# Side-chain changes in a minibinder against a deazaflavin-dependent oxidoreductase

Target, a nitroreductase family deazaflavin-dependent oxidoreductase from Fodinicola feengrottensis: MTSARTTARSRVDPFKGAPLVLVHHVGAKSGKERIAPLAYDIDGDNVIIIASKGGTPENPAWFHNLVANPDTKIELGPDVIEVTAEPLTEGEERARLYQQMADKMPNFHEYQKNTDRLIPVVVLHRK

Starting binder, 69 residues: EIFRLAAKLIADDMTIEEARRQIRRLFTDFPDERRAIARVLRQLIKETDDEDDRDFLENLAEVFEIFAQ

In silico complex, binder last:
Amino acid sequence: MTSARTTARSRVDPFKGAPLVLVHHVGAKSGKERIAPLAYDIDGDNVIIIASKGGTPENPAWFHNLVANPDTKIELGPDVIEVTAEPLTEGEERARLYQQMADKMPNFHEYQKNTDRLIPVVVLHRK
Amino acid sequence: EIFRLAAKLIADDMTIEEARRQIRRLFTDFPDERRAIARVLRQLIKETDDEDDRDFLENLAEVFEIFAQ
Repeated sequence: MTSARTTARSRVDPFKGAPLVLVHHVGAKSGKERIAPLAYDIDGDNVIIIASKGGTPENPAWFHNLVANPDTKIELGPDVIEVTAEPLTEGEERARLYQQMADKMPNFHEYQKNTDRLIPVVVLHRK
Repeated sequence: EIFRLAAKLIADDMTIEEARRQIRRLFTDFPDERRAIARVLRQLIKETDDEDDRDFLENLAEVFEIFAQ
């Protein structure tokens, strides 16, 4: 066999390269497990998600649930990965990661323009 | 059809596994329809009273809007 076998995208691309993650979150009061389908970015070994909720005035329920119960799992492609959620609600690191993601996915620029709240960034640390 | 598939996502008996499967189907089987899917999801939000279901649909509509480009 040569090293020239090129079935370039035959494996593990359920979203055709689009950065979509399924984040499990547990209702803070109900205890019920749910999923949030979210766009994501990568920073080092960490997965980055943004609590944009389309630029609406309130943070999404999954954000509050991850604050209350930060140890969870995510589905990244076919993989289930255990993570710890670190919310970034202000500061230079939040701003850096938000800008990084918005540069790749311009909708996030519009979301921030649409609301007065500082949209949180959540860093998902792999366990 | 897109509307029927999207409406299944908020069915009372929807499991996480089935939701995962339906999300993948909507995203992968209709790549040229992502903006239309987002519009359907936002219409469903208007017809949905459950706060958790609305939150899920809002997140999903956003995903389809982001990747409709």

Binder helices 2 and 4 covered a site combining nonpolar target residues (Pro19, Leu20, Pro37, Met105) with charged ones (Arg34, Lys53, Glu75). All structures and binding effects described here were computed, not measured.

## Round 1

Arginine 20 to tyrosine, phenylalanine 27 to leucine, glutamate 62 to leucine and phenylalanine 67 to tryptophan were predicted to bind worse than the start. Tyr20 traded a salt bridge with target Glu75 for backbone hydrogen bonds. Leu62, lacking a polar group, could not keep the hydrogen bonds to target Ser52, Lys53 and Gly54.

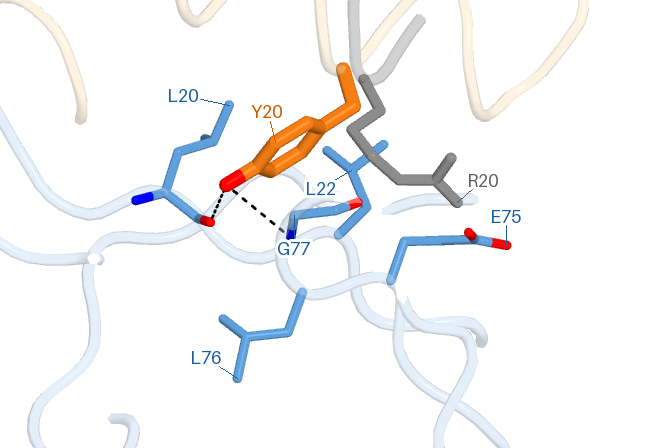
Arginine 20 to tyrosine near target Leu20, Glu75 and Gly77, with the old binder overlaid on the new pose (old side chain gray, new orange, target blue). In every panel, a dashed line is a polar contact in that particular model; some don't hold up in repeat predictions, and the text doesn't count them.

## Round 2

With phenylalanine 27 to leucine and aspartate 55 to glutamate, the modelled binder held the target less firmly. The longer Glu55 added a hydrogen bond to the backbone of target Trp62, but Leu27 left target Phe15 and Ala18, and binder Asn59 and Glu62 lost hydrogen bonds.

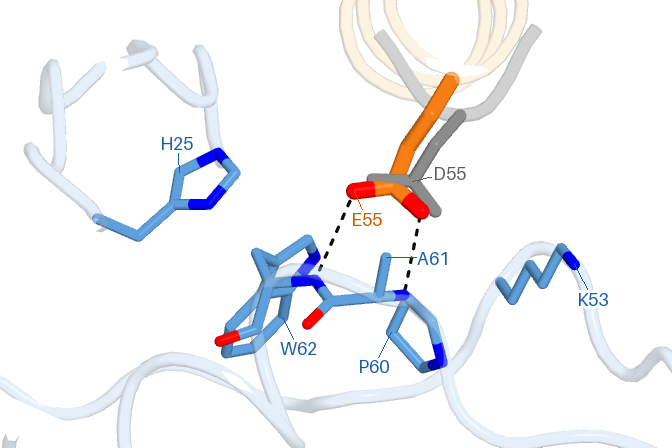
Aspartate 55 to glutamate beside target Pro60, Ala61 and Trp62.

## Round 3

Lysine 8 to glycine, isoleucine 16 to serine, arginine 24 to alanine and aspartate 55 to glutamate made for a better predicted binder, and all were carried forward. Glu55 accepted hydrogen bonds from the backbone of target Ala61 and Trp62, and Ala24 met target Pro14 and Phe15. Gly8 and Ser16 made no lasting contact. Glu55 had bonded identically in round 2, so it could not take sole credit.

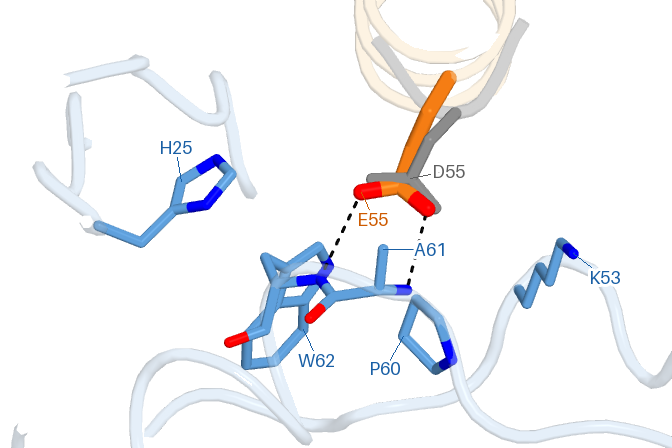
Aspartate 55 to glutamate with target Lys53, Ala61 and Trp62.

## Round 4

According to the prediction, arginine 20 to asparagine, phenylalanine 27 to histidine, leucine 60 to valine and phenylalanine 67 to tyrosine bound worse than the best design so far. The pose shifted, the neutral Asn20 gave up the salt bridge to target Glu75, and Tyr67 left target Ala39 and Met105.

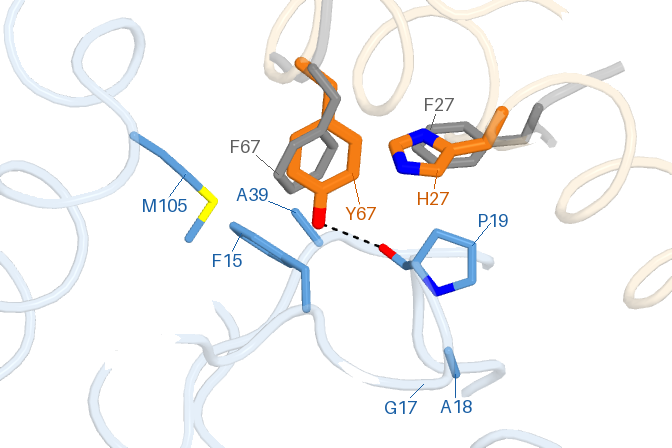
Phenylalanine 67 to tyrosine and phenylalanine 27 to histidine around target Phe15, Pro19 and Met105.

## Round 5

With arginine 20 to histidine, leucine 60 to tyrosine, isoleucine 66 to leucine and phenylalanine 67 to leucine, the predicted hold was far weaker. His20 lost the salt bridge, and Leu67 no longer reached target Ala39. Tyr60 still touched target Pro37, though its bulk may have fitted poorly.

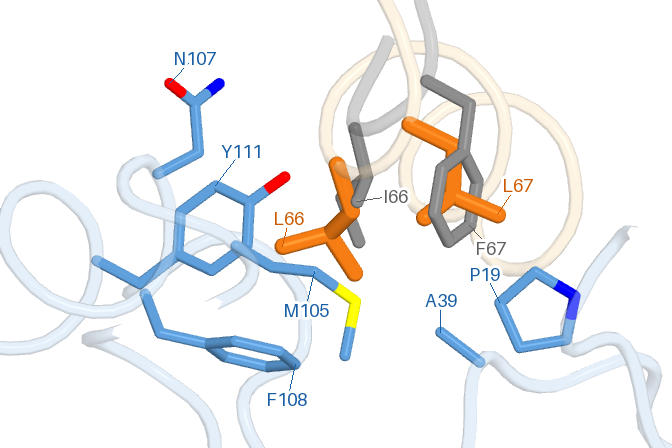
Isoleucine 66 and phenylalanine 67, each changed to leucine, near target Pro19, Met105 and Phe108.

## Round 6

Arginine 20 to lysine and aspartate 29 to glutamate left predicted binding about the same and were not kept. Lys20, also long and positive, preserved the salt bridge to target Glu75 and the contact with target Leu22. Position 29 stayed out of the interface.

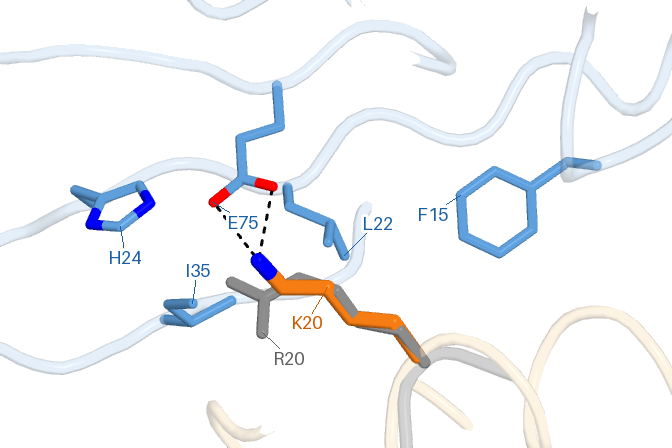
Arginine 20 to lysine beside target Leu22 and Glu75.

## Round 7

The variant with phenylalanine 27 to methionine, phenylalanine 56 to aspartate, glutamate 58 to valine and glutamate 62 to histidine was predicted to bind far worse. Asp56 gained a salt bridge with target Arg34 but abandoned the nonpolar target Ile35 and Pro37. His62 lost the hydrogen bonds to target Ser52 and Gly54.

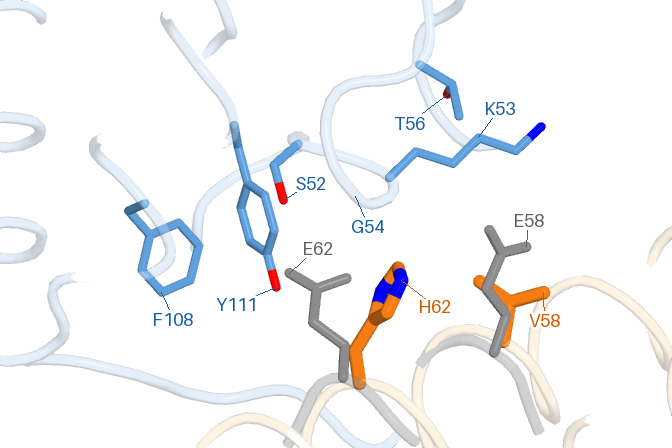
Glutamate 62 to histidine and glutamate 58 to valine near target Ser52, Lys53 and Gly54.

## Round 8

With arginine 20 to threonine, phenylalanine 27 to tryptophan, leucine 60 to arginine and isoleucine 66 to leucine, the modelled binder held on far less firmly. Thr20 lost the salt bridge, and Leu66 left target Met105. Arg60 placed a charged side chain against target Pro37, probably a poor match.

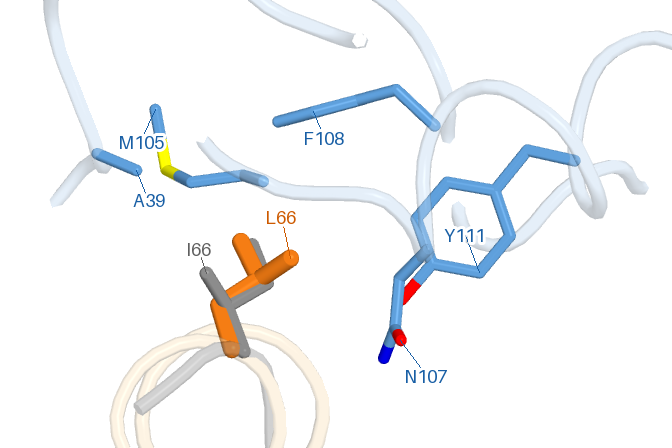
Isoleucine 66 to leucine near target Met105, Asn107 and Phe108.

## Round 9

Valine 63 to methionine and phenylalanine 67 to glutamate made for a worse predicted binder. Glu67 withdrew from target Pro19, Ala39 and Met105, a patch unlikely to suit a carboxylate. The pose shifted, bringing binder Glu17 near target Glu75 and binder Arg20 near target Arg9, both pairings of like charges.

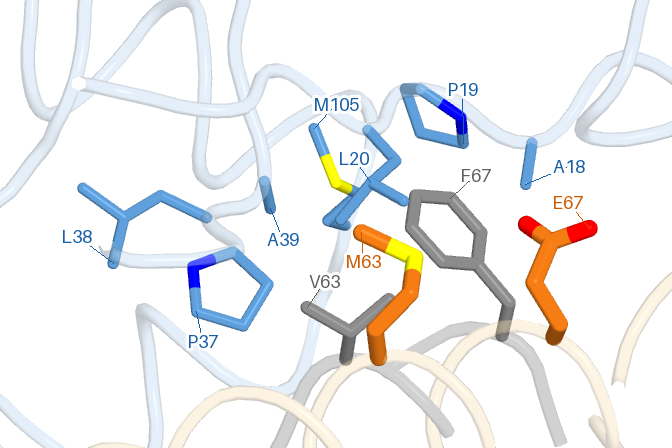
Valine 63 to methionine and phenylalanine 67 to glutamate around target Pro19, Leu20 and Ala39.

## Round 10

According to the prediction, phenylalanine 27 to aspartate and valine 63 to tyrosine bound about as well as the best design so far, which was retained. Asp27 lost contact with the target. Tyr63 spread across target Ala18, Pro19, Leu20 and Ala39 and hydrogen-bonded to the Ala18 backbone, possibly compensating.

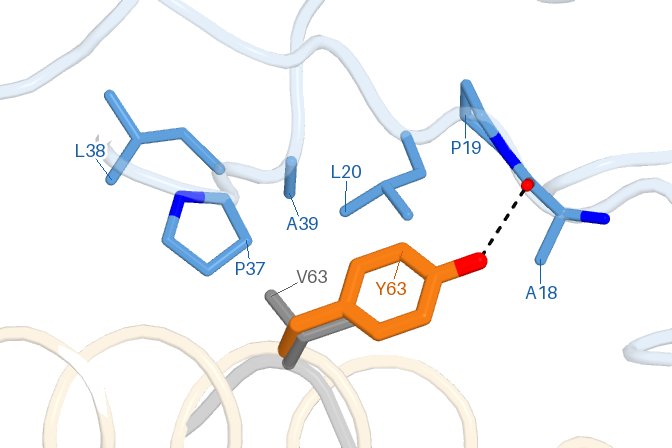
Valine 63 to tyrosine with target Ala18, Pro19 and Leu20.

## Round 11

With alanine 19 to isoleucine and glutamine 69 to asparagine, the binder was predicted to hold the target more firmly, and both changes were carried forward. Ile19 only grazed target Ile35, and Asn69 made no lasting contact. The gain may have been indirect: binder Ser16 now hydrogen-bonded to target Glu75, and binder Arg20 to the backbone of target Gly77.

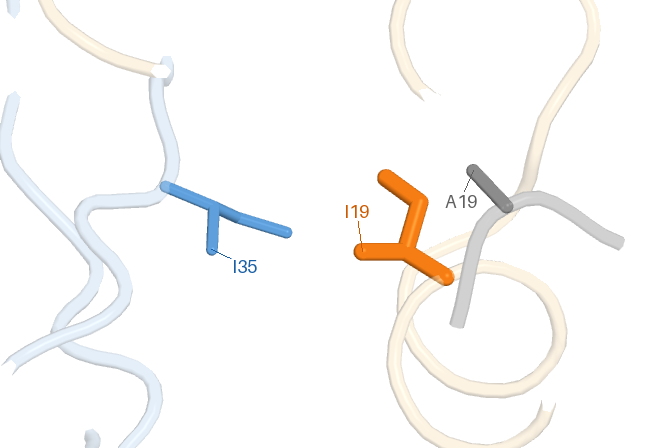
Alanine 19 to isoleucine beside target Ile35.

## Round 12

Arginine 20 to alanine and phenylalanine 27 to leucine made for a worse predicted binder. Ala20 touched target Leu22, but its methyl group could not replace the hydrogen bond to target Gly77. Leu27 exchanged target Ala18 for Phe15.

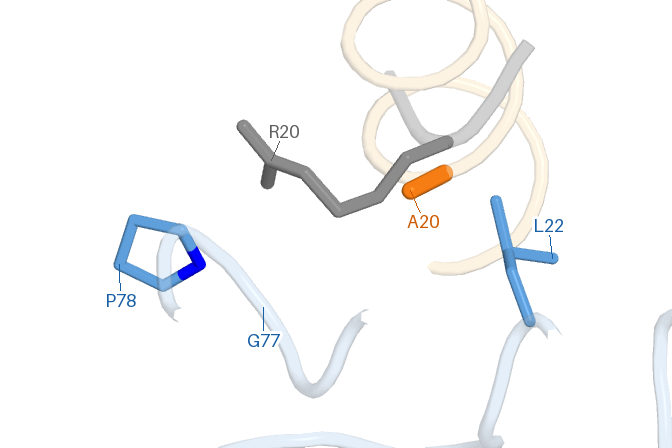
Arginine 20 to alanine near target Leu22 and Gly77.

## Round 13

Phenylalanine 27 to leucine and phenylalanine 56 to methionine were predicted to bind worse than the best design so far. Met56 kept target Pro37, but Leu27 moved from target Ala18 and Pro19 to Phe15. Binder Arg20, although unchanged, lost target Gly77.

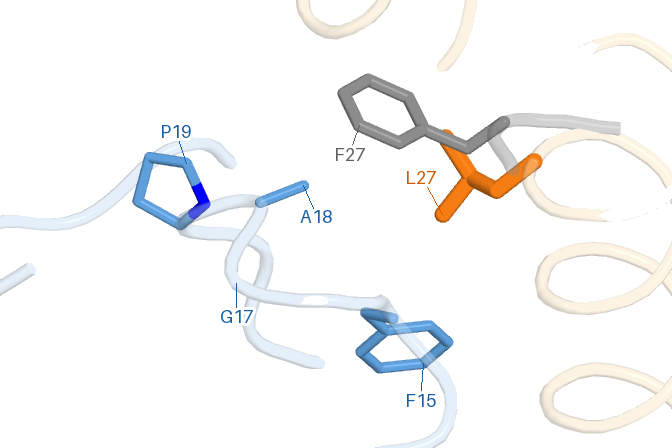
Phenylalanine 27 to leucine near target Phe15, Ala18 and Pro19.

## Round 14

With phenylalanine 56 to valine, glutamate 58 to lysine, glutamate 62 to aspartate and glutamate 65 to tyrosine, the computed hold was far weaker. Asp62 kept the charge but lost the hydrogen bonds to target Ser52 and Gly54, suggesting that reach mattered. Lys58 set a positive charge beside target Lys53.

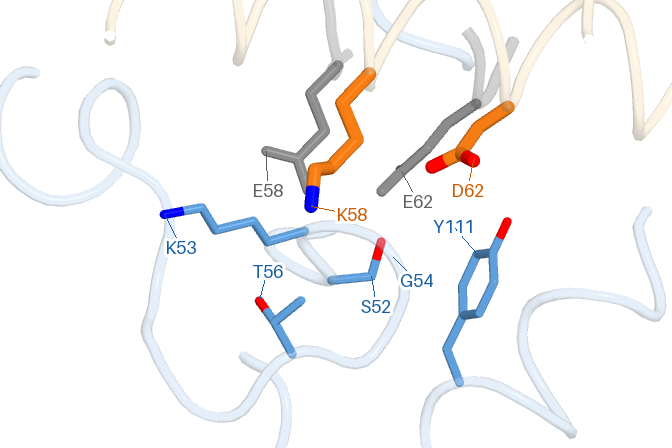
Glutamate 62 to aspartate and glutamate 58 to lysine near target Ser52, Lys53 and Gly54.

## Round 15

Arginine 20 to tryptophan, phenylalanine 27 to isoleucine, glutamate 55 to valine and asparagine 59 to valine made for a far worse predicted binder. Trp20 covered a broad surface, including target Phe15 and Leu22, but lost the hydrogen bond to target Gly77. The nonpolar Val55 could not bond to the backbone of target Ala61 and Trp62.

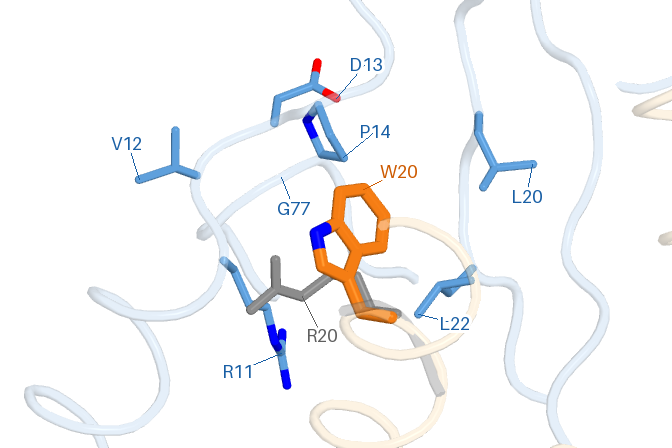
Arginine 20 to tryptophan among target Pro14, Leu22 and Gly77.

## Round 16

According to the prediction, serine 16 to aspartate, glutamate 55 to glutamine, leucine 60 to phenylalanine and phenylalanine 67 to tyrosine bound worse. Asp16 lost the hydrogen bond to target Glu75, which would be expected to repel it. Gln55 lost its backbone bonds, although Tyr67 gained one to target Pro19.

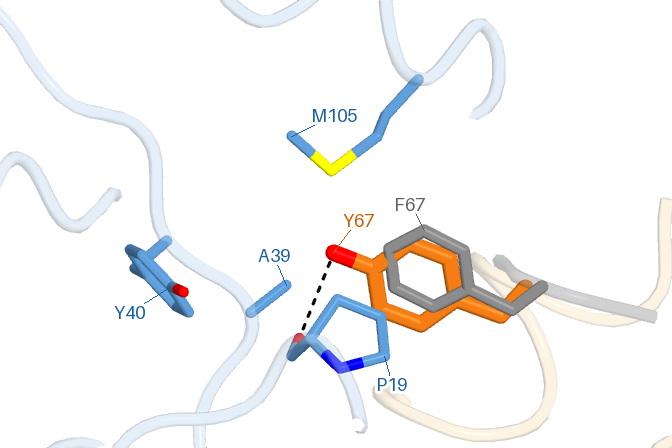
Phenylalanine 67 to tyrosine beside target Pro19, Ala39 and Met105.

## Round 17

With isoleucine 19 to valine, isoleucine 23 to threonine, phenylalanine 27 to valine and glutamate 65 to aspartate, the modelled binder held on far less firmly. Every side chain shrank. Val27 left target Ala18 and Pro19, while Thr23 brought a hydroxyl toward the nonpolar target Leu20. These modest contact differences did not fully explain the drop.

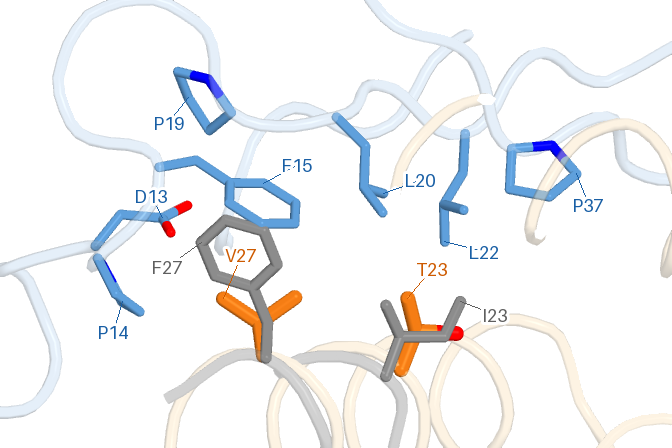
Phenylalanine 27 to valine and isoleucine 23 to threonine near target Phe15, Pro19 and Leu20.

## Round 18

Serine 16 to asparagine, aspartate 52 to tyrosine, phenylalanine 56 to tyrosine and phenylalanine 67 to glutamate made for a far worse predicted binder. Tyr52 gained a hydrogen bond to target Asn65 but forfeited the salt bridge with target Arg34. Asn16 lost target Glu75, and Glu67 again left target Pro19 and Met105.

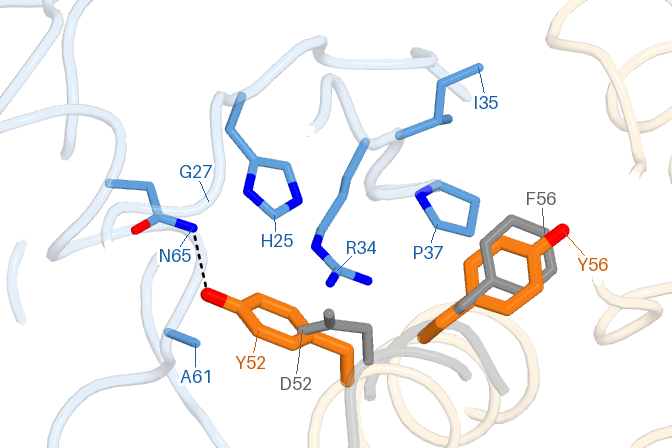
Aspartate 52 and phenylalanine 56, each changed to tyrosine, near target Arg34, Pro37 and Asn65.

## The final design

The best design came from round 11. It carried Gly8, Ser16, Ile19, Ala24, Glu55 and Asn69, had a confidently modelled interface, and was predicted to bind far better than the start.

Final binder: EIFRLAAGLIADDMTSEEIRRQIARLFTDFPDERRAIARVLRQLIKETDDEDDREFLENLAEVFEIFAN

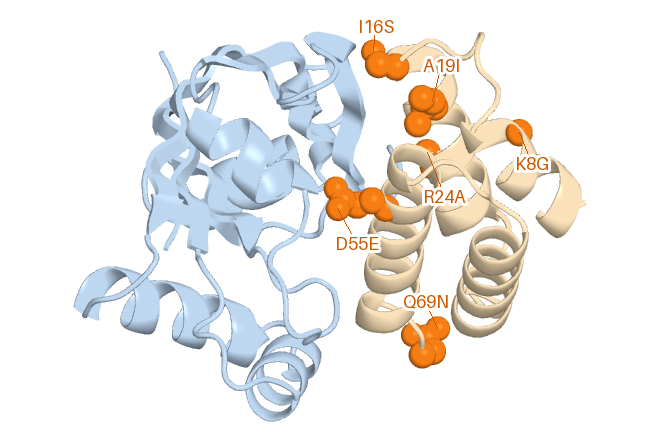
The final complex, with the target pale blue, the binder pale orange and the changed side chains as orange spheres.

## What this target wants from a binder

Because the changes came in groups, these preferences were inferences. On helix 4, the predictions favored acidic side chains of suitable reach: Asp52 for target Arg34, Glu55 for the backbone of target Ala61 and Trp62, and Glu62 for target Ser52 and Gly54. They also favored a nonpolar face, with Phe56 and Leu60 against target Pro37, Val63 against target Leu20 and Leu38, and Ile66 and Phe67 around target Met105.

On helix 2, they favored Ser16 and a long, positive residue at position 20, near target Glu75 and Gly77, with Ile23 against target Leu20. Phe27 suited target Ala18 and Pro19, and its replacement was tolerated only alongside Tyr63.

The predictions disfavored charges on the nonpolar face of helix 4, like charges beside target Lys53 or Glu75, and shortening or neutralizing Glu62. Bulkier side chains that added contact while sacrificing a salt bridge or hydrogen bond also appeared in designs predicted to bind worse.